The starting design was a nanobody modelled with its framework and CDR3 against a helix of the target, a carrier domain-containing protein from Gemmatimonadota, and its CDR2 across the stretch that follows. Every structure and binding outcome described here was computed, not measured.

Target sequence: MSGAHVVLSRAALLSELLAWLNQRFAPDGPSIRADTPLFASGLLDSLRILELIAWTERAIGREIPDAAIRMDNFATPARIAELFATEDRHALR

Starting nanobody: EVQLVESGGGLVQPGGSLRLSCAASGRTSGVNYVGWFRQAPGQEREFVALIKLSSGYADYSDSAKGRFTISRDNAKNTVYLQMNSLKPEDTGVYFCAALDTRYGINVYWGQGTQVTVSS

Folding the sequences together gives this model.
Amino acid sequence: MSGAHVVLSRAALLSELLAWLNQRFAPDGPSIRADTPLFASGLLDSLRILELIAWTERAIGREIPDAAIRMDNFATPARIAELFATEDRHALR
Amino acid sequence: EVQLVESGGGLVQPGGSLRLSCAASGRTSGVNYVGWFRQAPGQEREFVALIKLSSGYADYSDSAKGRFTISRDNAKNTVYLQMNSLKPEDTGVYFCAALDTRYGINVYWGQGTQVTVSS
């Protein structure tokens, strides 16, 4: 059994991430979207990078791979979902 | 439950070097990432570098890349920031932060250490 099993699809991870972000950082309703620049727009200060890492690891059930631990990989919700969802042929559901 | 103490700041001339330390104490076994952040007068606190404690893997802001090195000594519960080729724009208060995932999403901050780069 390899570690290639998909925990969350890209769509599922994105949906959960958007829900969490909007609940935490968008008090006037769900304004944060897949393409929202999280740091460049000033929506999140750069301090929140550690919270995003923590949330992502809990959502995917594993540590983020070393190659993916970069500030710019957390620039938008879509980018996060793209990088940390794992897909293979068995997980096209 | 995690306490962080920064040290090593000071006044230095442009082109100089400083090594900052971030010593962690308390219930540190759940800390898996440490980052350095800085705040210049009138600016937001900004990311400088982070390190994954389990592997030593590190990432840097564009302004830090090539000049700063984050490192760890897990036996001492200490993370370092070696800052070389310092510039006046590096002036600010440098804070370390530790991410503890044992009790949810918990980020602990130090009090900061002043770095001043001036001729």

Numbering runs sequentially along each chain, without an antibody scheme. Framework Phe37, Arg45 and Trp109 surrounded target Leu47, while Phe37, Leu99 and Val107 covered target Leu50. Farther along the helix, binder Thr101 and Ile105 met target Ala54. Tyr33 of CDR1 lay against target Ile53 and Ile69 and hydrogen-bonded to Glu57. CDR2 faced an acidic patch, where its Lys52 formed salt bridges with target Glu63 and Asp66. Each candidate was made from, and compared with, the best design so far, called the parent.

The first candidate was Asn32Trp/Ser55Asp/Tyr57Asn/Asp59Phe. Asn32 of CDR1 had grazed target Glu57. In CDR2, Ser55 and Tyr57 had hydrogen-bonded to target Asp66, and Asp59 to the backbone of target Met71. The set was predicted to diminish binding. The nanobody could no longer be placed reliably, so no single cause emerged, although a new carboxylate beside target Asp66 would plausibly be repelled.

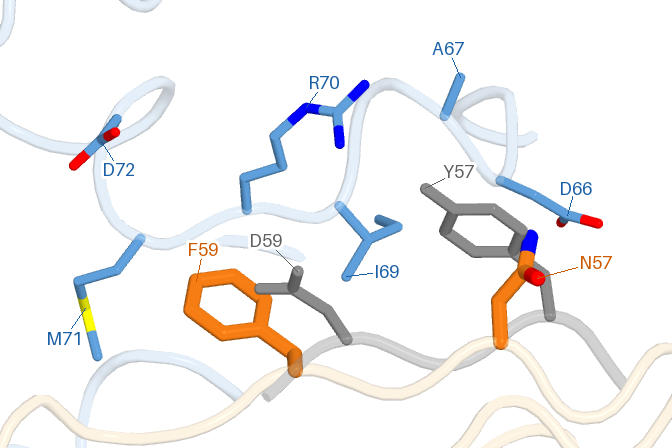
Asp59Phe and Tyr57Asn near target Asp66, Ile69, Arg70 and Met71, with old side chains in gray, new ones in orange and target residues in blue. The close-ups each come from a single predicted structure, whose polar contacts are dashed; the text follows the consensus of the predictions, so the two can differ.

Arg102Trp changed a CDR3 residue that had no lasting contact with the target. Predicted binding was essentially unchanged, and the parent was kept. The tryptophan found no partner either, and the loss of binder Val107's contact with target Leu50 carried no evident cost.

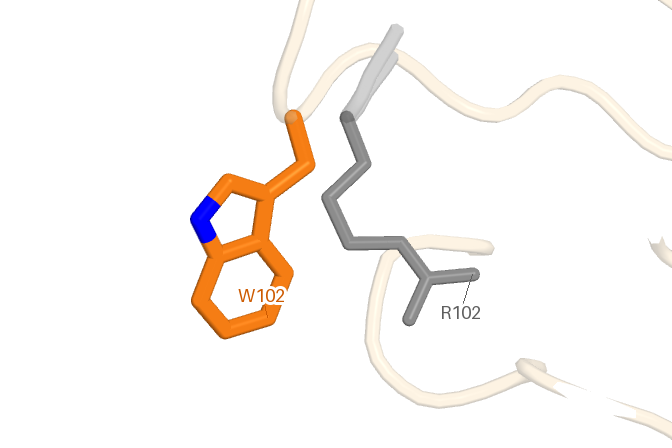
Arg102Trp, with no target residue close enough to draw.

Tyr57Thr replaced a CDR2 ring that had rested against target Asp66 and Ile69 and hydrogen-bonded to the Asp66 backbone. This candidate was predicted to bind far more tightly and became the parent. Threonine still touched both residues, but its hydrogen bond now went to the Asp66 side chain. A hydroxyl held close to the binder's main chain probably suited that carboxylate better than one at the end of a long aromatic group.

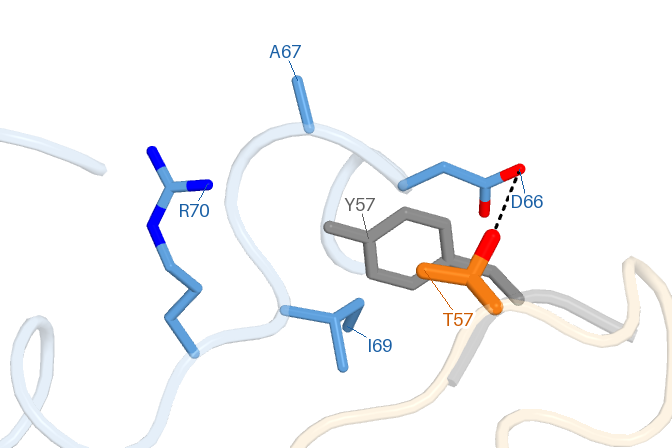
Tyr57Thr beside target Asp66, Ala67, Ile69 and Arg70.

Next came Val31Leu/Tyr33Arg/Thr57Tyr/Leu99Asn. Val31 of CDR1 had lacked a steady partner, whereas Tyr33 had spanned target Ile53, Glu57 and Ile69, Thr57 had held target Asp66, and Leu99 had covered target Leu50, Ile53 and Ala54. The combination was computed to be strongly unfavorable and gave no dependable binding geometry. Undoing Tyr57Thr likely contributed, and a charge between the target's isoleucines may have added to the cost.

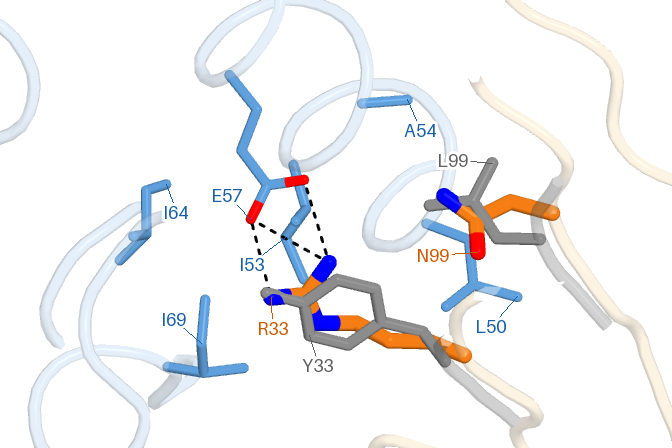
Tyr33Arg and Leu99Asn with target Leu50, Ile53, Ala54, Glu57 and Ile69.

Tyr33Arg/Lys52Arg/Thr57Tyr/Leu99Ile altered the same three contact residues along with Lys52, the partner of target Glu63 and Asp66. Much weaker binding was predicted, and the arrangement of the complex was again uncertain. The two substitutions shared with the previous candidate were natural suspects, though this set could not separate them from the others.

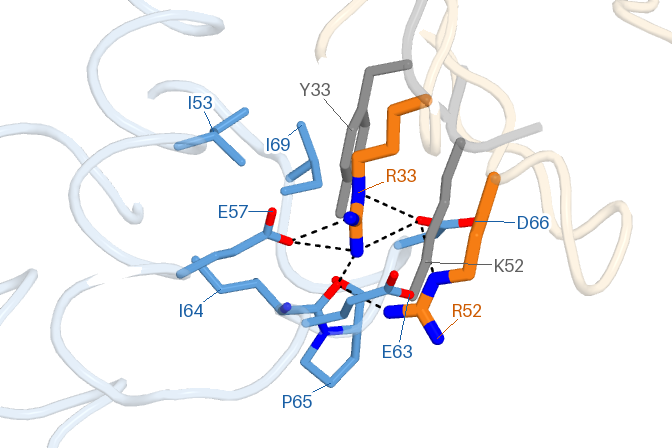
Lys52Arg and Tyr33Arg among target Ile53, Glu57, Glu63, Asp66 and Ile69.

In Lys52Arg/Asp59Asn/Gly104Arg, the bridging lysine changed together with Asp59, which had touched target Arg70 and Met71, and CDR3 Gly104, which had no persistent contact. The result was computed to be unfavorable. Arg52 kept both salt bridges and added one to target Glu57, Asn59 traded the old contacts for a hydrogen bond to the target Ile69 backbone, and Arg104 engaged nothing. The losses at position 59 may have outweighed any gain; an extra salt bridge did not guarantee a better prediction.

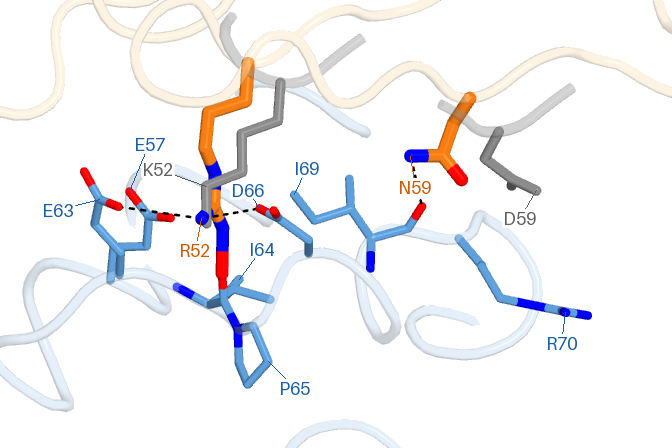
Lys52Arg and Asp59Asn with target Glu57, Glu63, Asp66, Ile69 and Arg70.

Asp59Tyr changed only the aspartate that lay against target Arg70 and bonded to the Met71 backbone. It was predicted to diminish binding sharply. The tyrosine instead bonded to the target Asp66 backbone and leaned on Ile69. Contacts appeared along the target helix, but binder Phe47 lost target Met71, Lys52 lost target Ile69, and Asn32 lost a hydrogen bond to target Glu63. In this parent, the ring seemed to be accommodated by shifting the interface away from Met71.

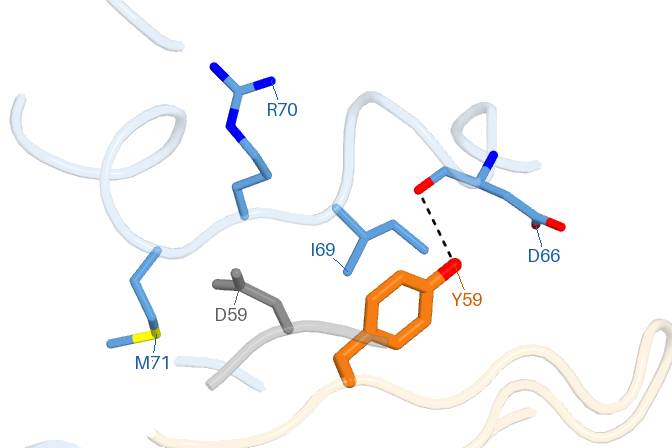
Asp59Tyr near target Asp66, Ile69, Arg70 and Met71.

Leu50Thr/Lys52Asp/Leu99Val involved the binder's own Leu50, a CDR2 residue in light contact with target Leu50, Ile53 and Ile69, plus the salt-bridging Lys52 and helix-facing Leu99. This candidate was predicted to bind far more weakly, and its position on the target was unresolved. Putting an acid between target Glu63 and Asp66 was the most obvious chemical liability, though it was not tested alone.

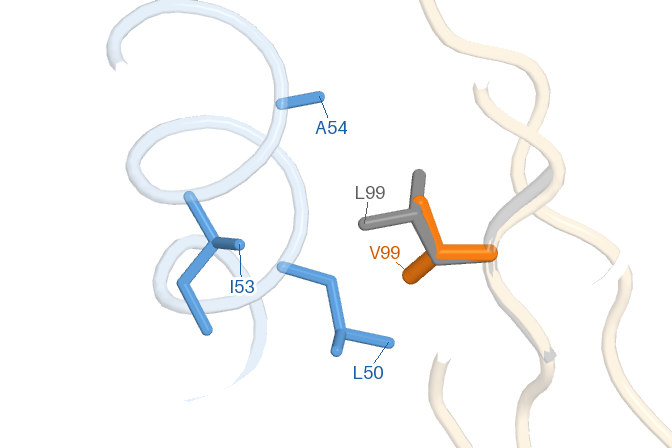
Leu99Val, with the variant laid onto the parent's pose, beside target Leu50, Ile53 and Ala54.

Tyr33Ile exchanged the CDR1 ring that contacted target Ile53, Glu57 and Ile69 for a branched aliphatic group. The substitution was computed to be highly unfavorable, leaving no trustworthy model of the complex. Hydrophobicity alone was apparently insufficient here, since isoleucine has neither tyrosine's reach nor a hydroxyl for target Glu57.

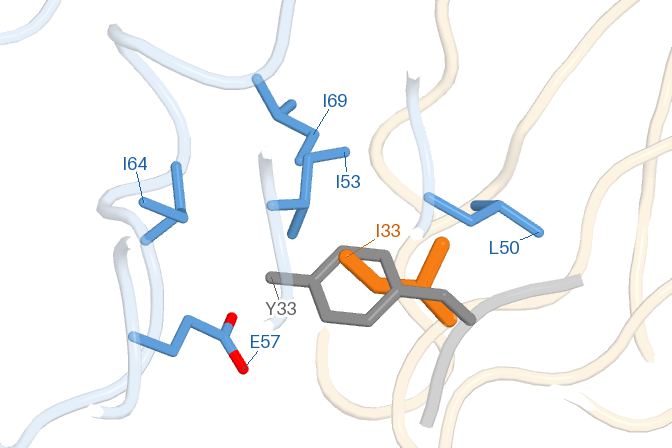
Tyr33Ile facing target Ile53, Glu57, Ile64 and Ile69.

Ser55Gln lengthened a CDR2 side chain that had hydrogen-bonded to target Asp66. Predicted binding fell steeply. Glutamine still touched the aspartate but made no hydrogen bond to it, and the bond between binder Asn32 and target Glu63 also disappeared. Although glutamine can donate hydrogen bonds, its amide probably sat too far out to replace the serine hydroxyl.

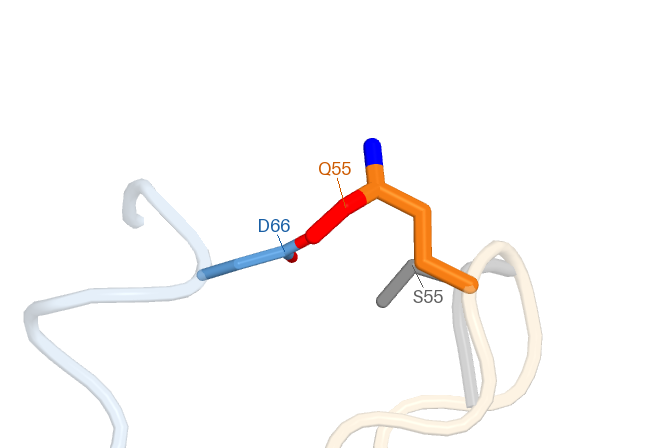
Ser55Gln next to target Asp66.

Asp59Tyr/Leu99Asn/Asn106Gln changed the aspartate at target Arg70 and Met71, the leucine over target Leu50, Ile53 and Ala54, and a CDR3 asparagine with no regular partner. Together they were predicted to boost binding, and all three joined Thr57 in the new parent. This time Tyr59 lay along target Ile69, Arg70 and Met71 and preserved the hydrogen bond to the Met71 backbone, while Asn99 only brushed the helix. Binder Leu50 reached target Ile49, Ser54 bonded to target Glu63, and Thr101 to the backbone of target Arg58. Binder Glu44 also no longer sat near the like-charged target Asp45. Because Asp59Tyr alone had been so unfavorable, its effect evidently depended on its companions. Perhaps the change at position 99 let the nanobody settle differently, though a role for Gln106 could not be excluded.

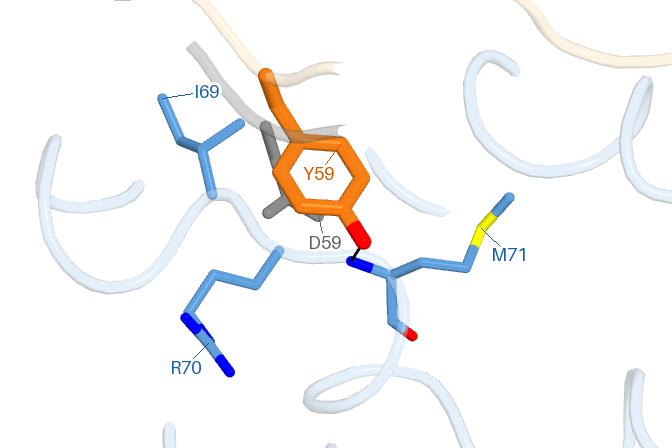
Asp59Tyr alongside target Ile69, Arg70 and Met71.

Ser55Tyr/Thr57Met/Gly104Ala/Val107Thr replaced both hydrogen-bond partners of target Asp66, a glycine skimming target Arg58, and a valine against target Leu50 and Glu51. The candidate was predicted to bind much more weakly and had no well-defined placement. Losing both short hydroxyl side chains was a likely cause, as was bringing a polar group up to target Leu50.

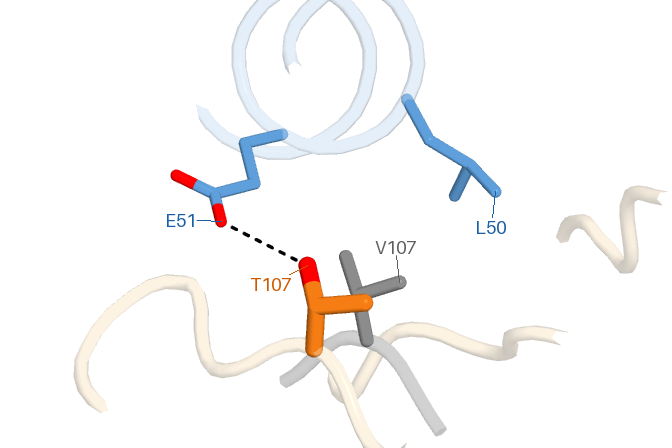
Val107Thr by target Leu50 and Glu51.

Tyr33Met/Tyr59Glu/Gly104Asp altered the two tyrosines flanking target Ile69 and the glycine near target Arg58. It was computed to be very unfavorable. Met33 kept target Ile53 and Ile69 but lost Glu57, and Glu59 kept target Arg70 and Met71 but lost Ile69. Asp104 remained marginal, although binder Tyr103 gained a backbone hydrogen bond to target Arg58. Each tyrosine's replacement appeared to do only part of its job.

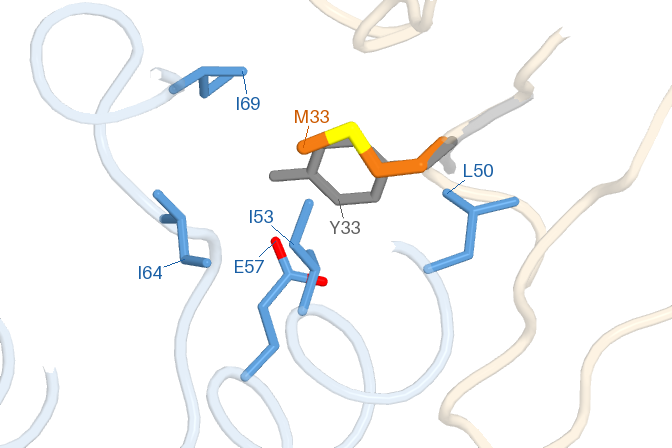
Tyr33Met amid target Ile53, Glu57, Ile64 and Ile69.

Ser55Thr added a methyl group to the serine bonded to target Asp66. The computed effect was about neutral, so the parent stayed. Threonine retained the hydrogen bond and made additional contact with the aspartate, suggesting that the short hydroxyl mattered and the methyl was merely tolerated.

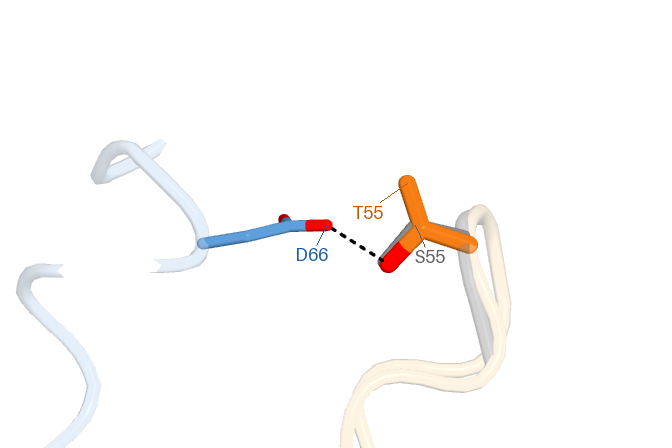
Ser55Thr beside target Asp66.

Asn32Arg/Ser55Thr/Ala58Ser/Asp100Ser combined that substitution with changes at Asn32, which had hydrogen-bonded to target Glu63, and at CDR2 Ala58 and CDR3 Asp100, neither in sustained contact. Tighter binding was predicted, and all four were carried forward. Arg32 formed a salt bridge with target Glu57, Thr55 held target Asp66, and neither new serine engaged the target. Binder Asn99 and Ile105 gained contacts with target Leu50 and Arg58, respectively. The salt bridge and a more positive charge near this acidic surface offered a plausible explanation, but only the neutral Ser55Thr had been tested alone.

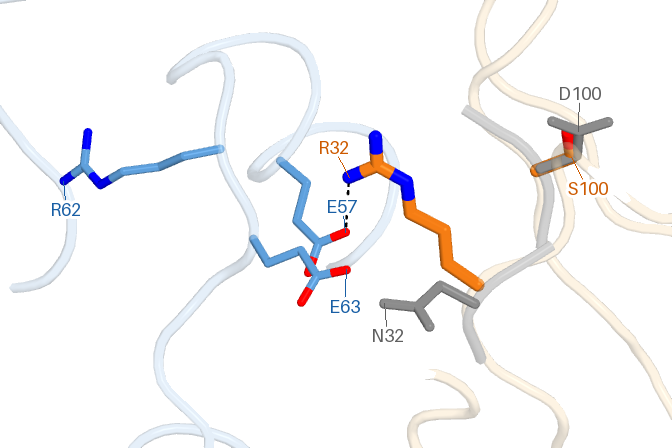
Asn32Arg and Asp100Ser near target Glu57, Arg62 and Glu63.

Thr55Glu replaced the threonine that touched and hydrogen-bonded to target Asp66. It was predicted to diminish binding greatly, and no reliable bound arrangement remained. Glutamate removed the hydroxyl and presumably set one negative charge against another, in keeping with the other results at this position.

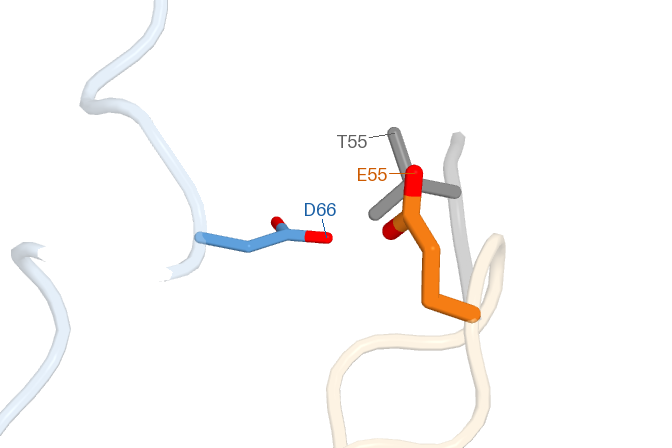
Thr55Glu with target Asp66.

The best design overall therefore carried Asn32Arg/Ser55Thr/Tyr57Thr/Ala58Ser/Asp59Tyr/Leu99Asn/Asp100Ser/Asn106Gln. It had a confidently modelled interface and was predicted to bind far more tightly than the starting nanobody.

Final sequence: EVQLVESGGGLVQPGGSLRLSCAASGRTSGVRYVGWFRQAPGQEREFVALIKLSTGTSYYSDSAKGRFTISRDNAKNTVYLQMNSLKPEDTGVYFCAANSTRYGIQVYWGQGTQVTVSS

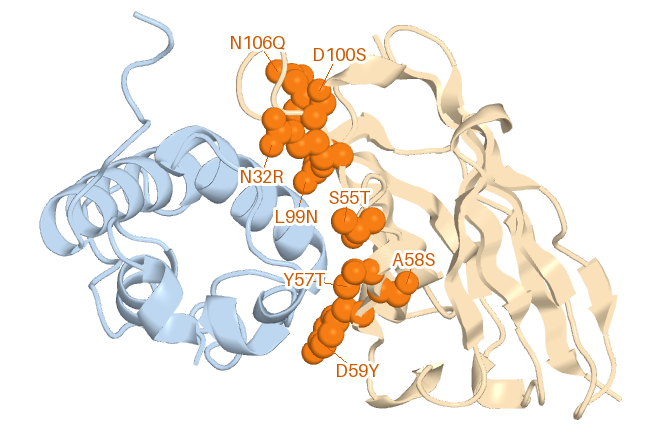
The whole final complex, with the target in pale blue, the binder in pale orange and side chains that differ from the start as orange spheres.

Taken together, the predictions favored a binder that met the target's acidic patch with well-placed hydrogen-bond donors and positive charges. Target Asp66 was best served by short hydroxyl side chains: threonine at binder position 57, the clearest single gain, and serine or threonine at 55. Binder Lys52 bridged target Glu63 and Asp66, and Arg32 paired with target Glu57, though neither contribution was isolated. Tyrosine was preferred at binder position 33, where it combined hydrophobic contact with a bond to target Glu57. At position 59, the favored designs kept contact with target Arg70 and Met71, which tyrosine achieved only alongside Asn99 and Gln106. Binder Phe37, Ile105, Val107 and Trp109 supplied hydrophobic cover for the helix from target Leu47 to Trp55, but alternatives there went largely untested. The predictions argued against long or acidic side chains facing target Asp66, against replacing binder Tyr33 and, less directly, against reversing the charge of binder Lys52.